The binder covers a stretch of β-sheet on a CarD-like/TRCF RNAP-interacting domain-containing protein from candidate division MSBL1, together with an adjoining loop and the start of a helix. The binder, a 63-residue miniprotein, pairs its third strand with a target strand and lays its helix alongside. All structures and effects described here come from a prediction model, not from measurement, and real binding may differ.

Target sequence: MEIRGSVVISSEKPAARVYSFDLKFTGGKRTRFYRKLSGYSSKTIKEDKEGRKKVYQNTYPGILTPIPHVHLGRSVIAVPQKAAKKLDSFFEDPRWTPRELHSFDAILPSNQRLKAMNSTLDRIELTSSRTLREELNSLLATLSGGKIDREDLARIRKVLRAARRLMEMDWSENREFSKSFRERLAPLKKCLD

Starting binder: MKLELIEDEERDIVYIVIDGVVRAALHLTDGVLKKRLSEKKQKKIINAVVKVTIEDYLEELKQ

Folding the sequences together gives this model.
Amino acid sequence: MEIRGSVVISSEKPAARVYSFDLKFTGGKRTRFYRKLSGYSSKTIKEDKEGRKKVYQNTYPGILTPIPHVHLGRSVIAVPQKAAKKLDSFFEDPRWTPRELHSFDAILPSNQRLKAMNSTLDRIELTSSRTLREELNSLLATLSGGKIDREDLARIRKVLRAARRLMEMDWSENREFSKSFRERLAPLKKCLD
Amino acid sequence: MKLELIEDEERDIVYIVIDGVVRAALHLTDGVLKKRLSEKKQKKIINAVVKVTIEDYLEELKQ
């Protein structure tokens, strides 16, 4: 049987690391595990003197929040090889060590890898109300308006730091995500020259 | 759609092939234990990747 296509796996240069785990704990500890792995959101309802209710939503990131990833199942997760040490450290922590853990190299479909990069833009929160994508778009719009103040420069530095960390984990085919993303970032970089 | 699972037993690799094109691949050796995954674990993981690969392929056809 002859293999057709260009996909080749080598133990030296795999694009993805897959983790398959089996937890032994249940209940509250299981909930805390997934909260630390994937993050969570909570709502706080406060009532004033007049009985009016205000809803506050808080988001708490997990280890996977800033990492591109694919959920292959409830307990099977794929990440870029560059992020593997972070996941290794997480699972080796005595608080979260699963009953069984297996990890192995893989190459996932190219569109899945690209989607994971793009969805991470929507998960990384740079402010209490804006994601990396939203903050980038807001700053590009401000640049088109022509005025950049000191606070905007600080925001730009924050976006560029987050963008750099994300591009370090780029597992897309031929780094296509980073190639496109750098073009979008270029106007912001020029503001810091 | 023709789905094939092709195993390279020498390298412990399974290729997921759709219509003659390799779309995904798995190295079945546990990176921590340096041992081949058990058959039960292999089936669980292979099935998960096949599902995602088929979904990806079907989405591509709609384009």

Each step mutates the template, meaning the best design so far, and is compared with it. Mutations are always in the binder.

## Step 1: T29D and L37Y

Loop residue T29 only grazes target S103 and F104, while L37 rests against target H102 and F104. The pair is predicted to be very damaging. The binder shifts, Y37 keeps H102 but not F104, and binder D30 and G31 lose their hydrogen bonds to the target. Either mutation may be unsettling this loop.

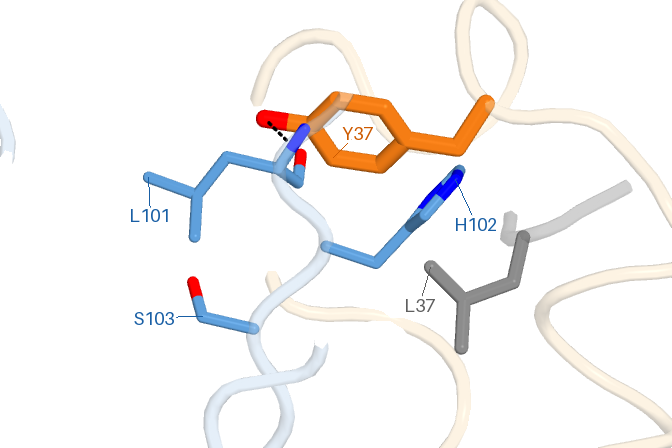
L37Y near target L101, H102 and S103, with the old binder laid onto the new pose (old side chain gray, new orange, target blue). Only one of the repeated predictions is pictured each time, with dashes for its possible hydrogen bonds; the discussion ignores those that don't recur across predictions.

## Step 2: A24I and V32T

A24, in the third strand, sits against target P109, and loop residue V32 brushes target S103. Predicted binding is much weaker, and the model cannot place the binder with confidence. A branched isoleucine may be too bulky beside the proline, though V32T could also contribute.

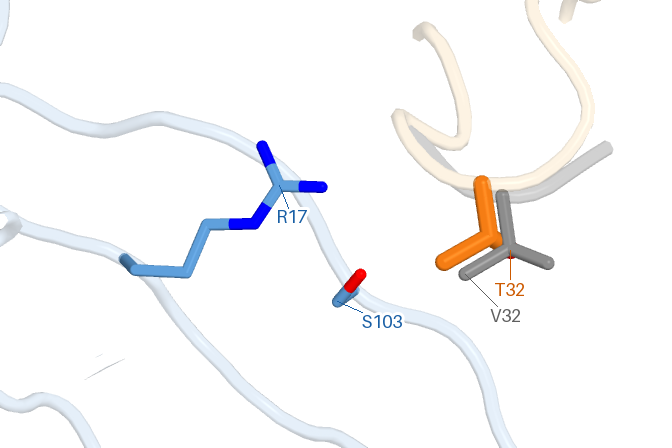
V32T beside target R17 and S103.

## Step 3: E4V and D56Y

E4, in the first strand, has no lasting target contact; D56, in the helix, meets target P109 and Q112. The result is a large predicted loss, with no reliable pose. Aspartate suits the exposed backbone NH groups at the start of a helix, so its removal is a plausible cause.

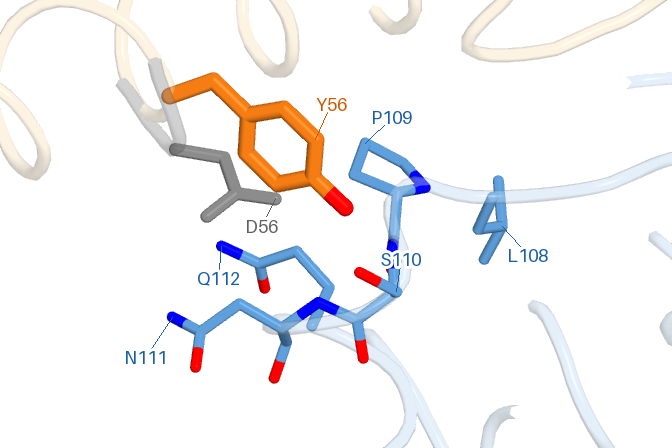
D56Y laid onto the earlier pose, near target P109, S110, N111 and Q112.

## Step 4: D30Y and T53Y

Loop residue D30 hydrogen-bonds to target H102, and helix residue T53 touches target P109. This variant is a far poorer predicted binder, and its placement is uncertain. Both mutations put a large ring where a small polar group sits, so crowding at either site is possible.

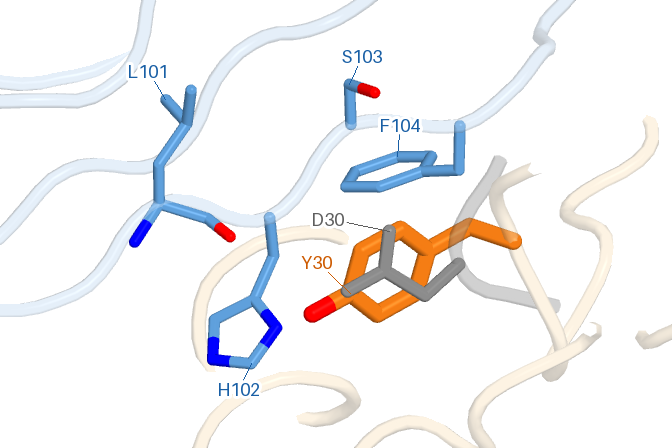
D30Y laid onto the earlier pose, near target H102, S103 and F104.

## Step 5: L26Y and D30N

L26, in the third strand, lies against target F104, and D30 bonds to target H102. Together the mutations bring a large predicted loss. Y26 reaches F104 and A106, but N30 lets go of H102, and binder L37 comes away from F104. The neutral amide may be a poor stand-in for the carboxylate, or the tyrosine may displace its neighbours.

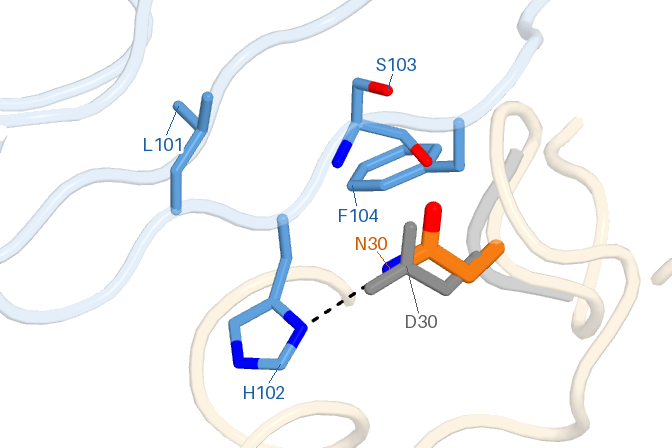
D30N near target H102, S103 and F104.

## Step 6: A25I and T53S

A25 makes a backbone hydrogen bond with target I107 and touches target I9, while T53 contacts target P109. The change is predicted to be advantageous, and both mutations enter the template. I25 keeps the backbone bond and now packs against I107; S53 only skims P109. Isoleucine favors strands and adds a hydrophobic contact across the pairing, which may explain the gain, although neither mutation is tested alone.

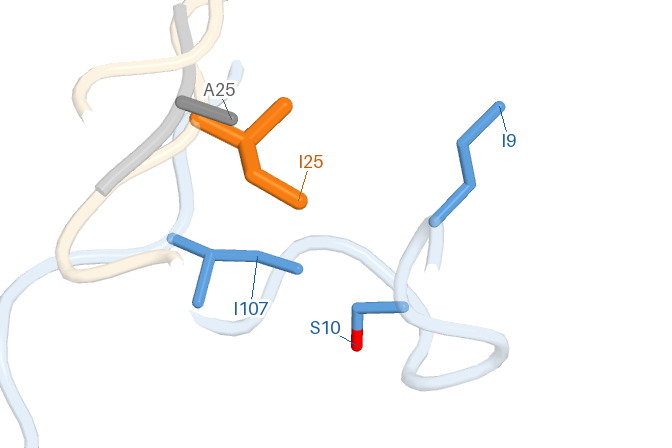
A25I with target I9, S10 and I107.

## Step 7: R23Y and L26W

In the new template these strand residues make only glancing contact, R23 with target I107 to P109 and L26 with target F104 to A106. Predicted binding is far weaker, and no dependable pose emerges. Light contact need not mean spare room, and the rings may obstruct strand pairing.

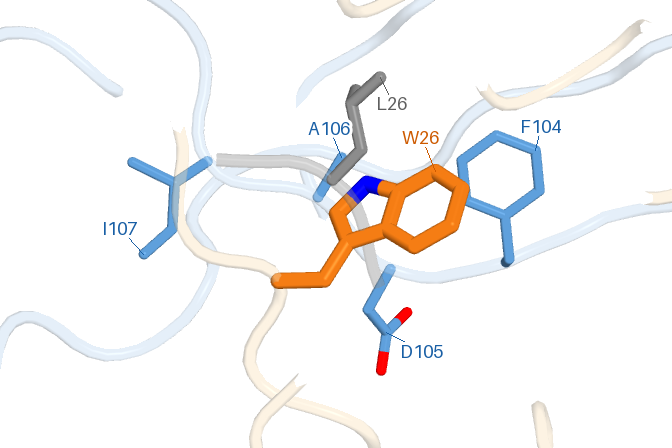
L26W alongside target F104, D105, A106 and I107.

## Step 8: G31K and V52L

Loop residue G31 forms a backbone hydrogen bond with target S103, and helix residue V52 touches target L72, P109 and Q112. The variant is a better predicted binder and becomes the template. K31 retains the backbone bond, lies along target R17, S103 and F104, and forms a salt bridge with target D105. L52 keeps only Q112, while binder V49 gains target L72 and L108. The salt bridge and repacking probably outweigh any repulsion from R17, but the credit cannot be divided.

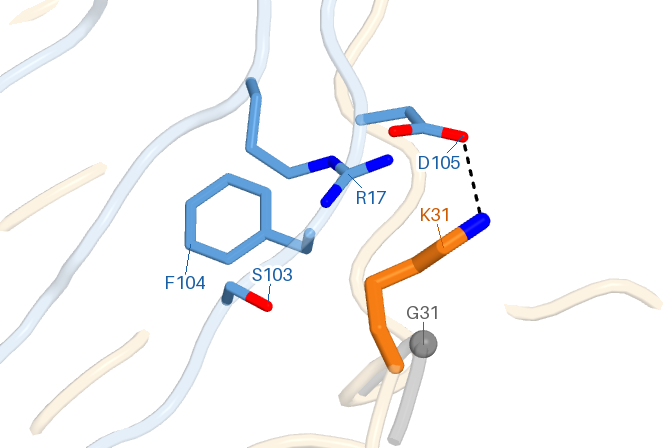
G31K among target R17, S103, F104 and D105.

## Step 9: L28M and S53T

Loop residue L28 leans on target F104, and S53 skims target P109. The outcome is a predicted loss. M28 still meets F104 and the restored threonine regains P109, but binder K31 packs less closely with target R17 and D105. A flexible methionine might support the loop less well.

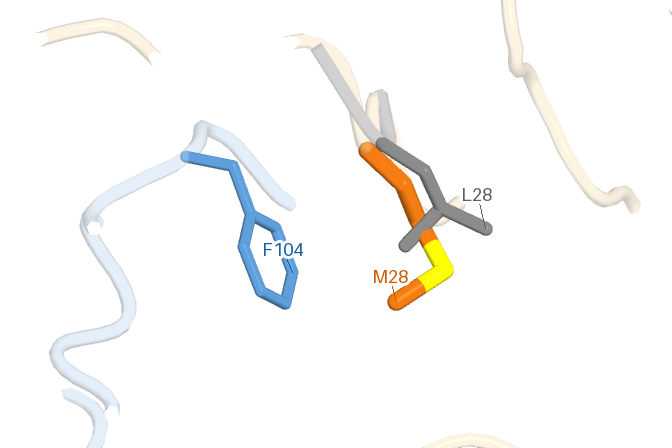
L28M against target F104.

## Step 10: D30E and L52F

D30 hydrogen-bonds to target H102 and the backbone of target S103; L52 rests on target Q112. This combination is predicted to be severely damaging. E30 keeps the S103 bond but not the H102 one. F52 spreads over target V70, L72, P109 and Q112, while binder A24 and I45 lose target P109 and V76, respectively. The ring may gain its contacts at the expense of the surrounding fit.

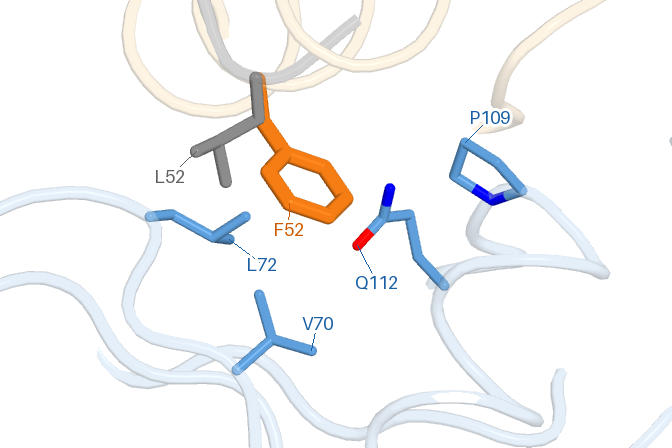
L52F with target V70, L72, P109 and Q112, the old binder laid onto the new pose.

## Step 11: G20N and L26V

Loop residue G20 has no persistent target contact, and L26 grazes target F104 to A106. The pair is predicted to be tolerated, with no clear gain, so the template stays. N20 makes a backbone hydrogen bond with target R4, and V26 settles on F104 as binder L28 leaves it. Gains and losses seem to cancel.

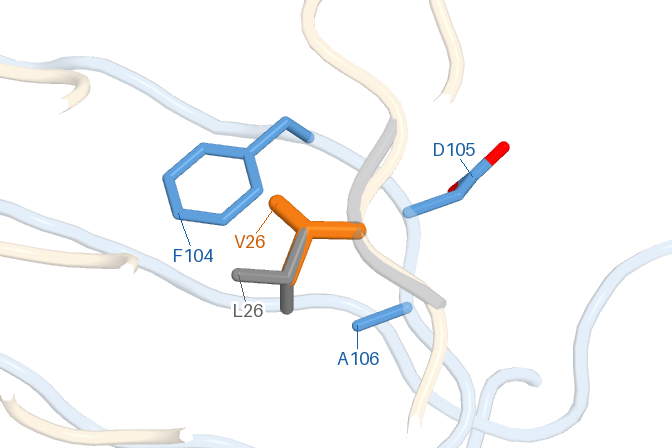
L26V near target F104, D105 and A106.

## Step 12: D30A and L37N

D30 bonds to target H102 and S103, and L37 covers target H102 and F104. Predicted binding is weaker. A30 merely touches F104, N37 hydrogen-bonds to target S20 and H102, and binder K41 loses its salt bridge with target E100. The new bonds apparently do not make up for the lost polar and hydrophobic contacts.

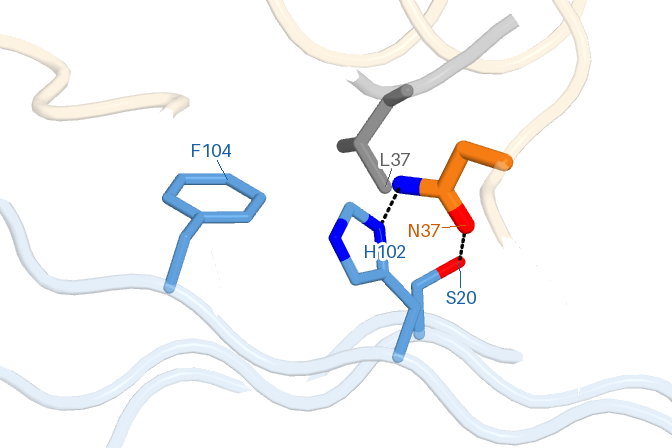
L37N with target S20, H102 and F104, the old binder laid onto the new pose.

## Step 13: R23A and A24L

R23 brushes target I107 to P109, and A24 fits against P109. A large predicted loss follows. The binder moves, both new residues make only faint contact, and binder I25 loses its backbone bond to I107. As in step 2, a larger residue at 24 may push the strands apart.

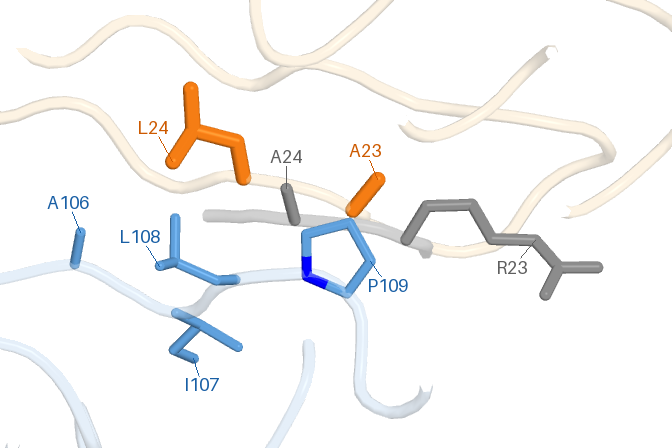
A24L and R23A along target A106, I107, L108 and P109.

## Step 14: R23I and E59Q

R23 lies loosely beside target I107 to P109, while helix residue E59 forms a salt bridge with target K115. The variant is a poorer predicted binder. I23 gains packing on P109, but Q59 only grazes target N111. Losing the charge pair is the likelier cause.

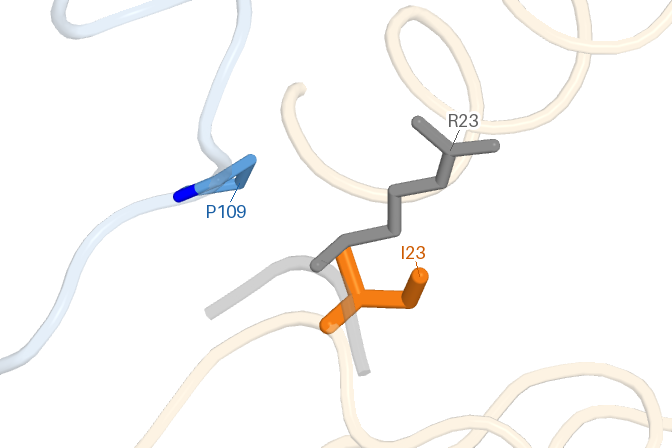
R23I next to target P109.

## Step 15: I45K and L52I

In the helix, I45 packs against target V76 and F104, and L52 against target Q112. The model predicts much weaker binding and settles on no trustworthy pose. Burying a lysine in this hydrophobic patch would be costly, and isoleucine's branching may also fit poorly at 52.

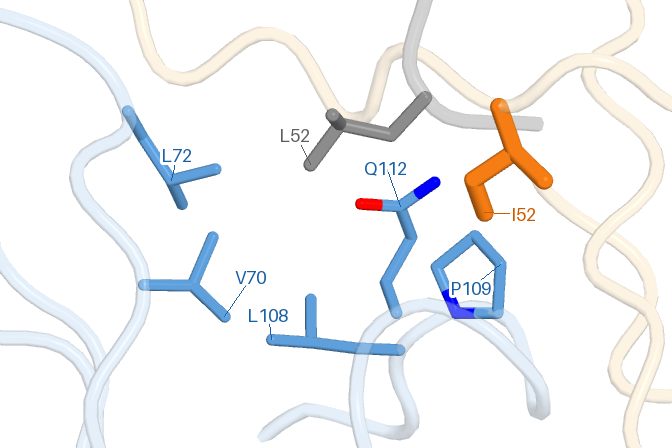
L52I laid onto the earlier pose, near target L72, L108, P109 and Q112.

## Step 16: H27D and L52Y

Strand residue H27 packs against target P14 and D105 and makes a backbone bond with D105; L52 touches target Q112. The mutations are predicted to be damaging. D27 keeps only the backbone bond, while Y52 adds target V70 and L72. Placing an acid beside D105 probably hurts, and the ring at 52 does not rescue the design.

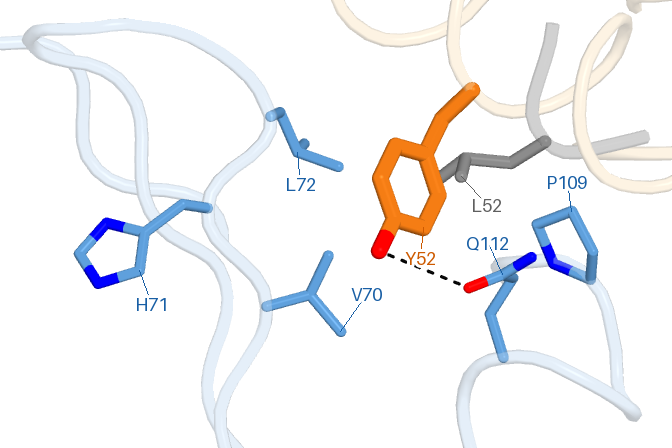
L52Y near target V70, L72 and Q112.

## The resulting design

The best design comes from step 8 and carries A25I, G31K, V52L and T53S. It is a far better predicted binder than the start, with a confidently modelled interface.

Final binder: MKLELIEDEERDIVYIVIDGVVRAILHLTDKVLKKRLSEKKQKKIINAVVKLSIEDYLEELKQ

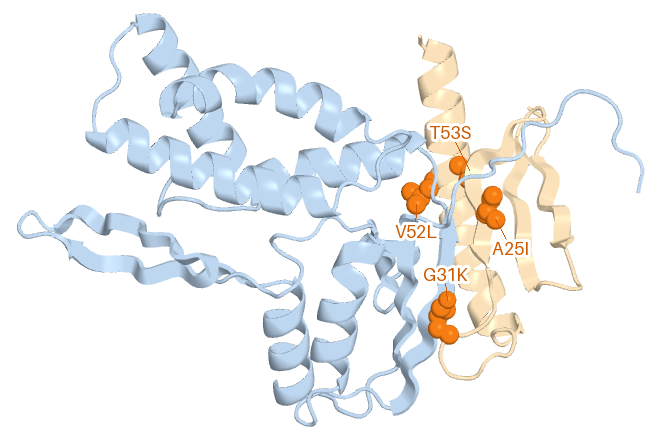
The final complex, with the target pale blue, the binder pale orange and side chains that differ from the start as orange spheres.

## What this target wants

Because mutations come in pairs, preferences at single positions are inferences. The predictions favor backbone pairing of binder positions 25, 27 and 31 with target I107, D105 and S103. Along this stretch they favor a small residue at 24, isoleucine at 25, histidine at 27 and lysine at 31, within reach of target D105. Aspartate at 30 holds target H102, and every variant replacing it is a predicted loss.

Hydrophobic binder residues L28, L37, I45 and V49 cover the patch formed by target F104, V76, L72 and L108, with L52 against target Q112. Polar groups secure the edges: binder K41 pairs with target D22 and E100, binder D56 bonds to the backbone of target S110 to Q112, and binder E59 pairs with target K115.

The predictions argue against bulk at binder position 24, aromatic rings at 26 or 52, an acid at 27, a charge at 45, and removal of the acids at 30, 56 or 59.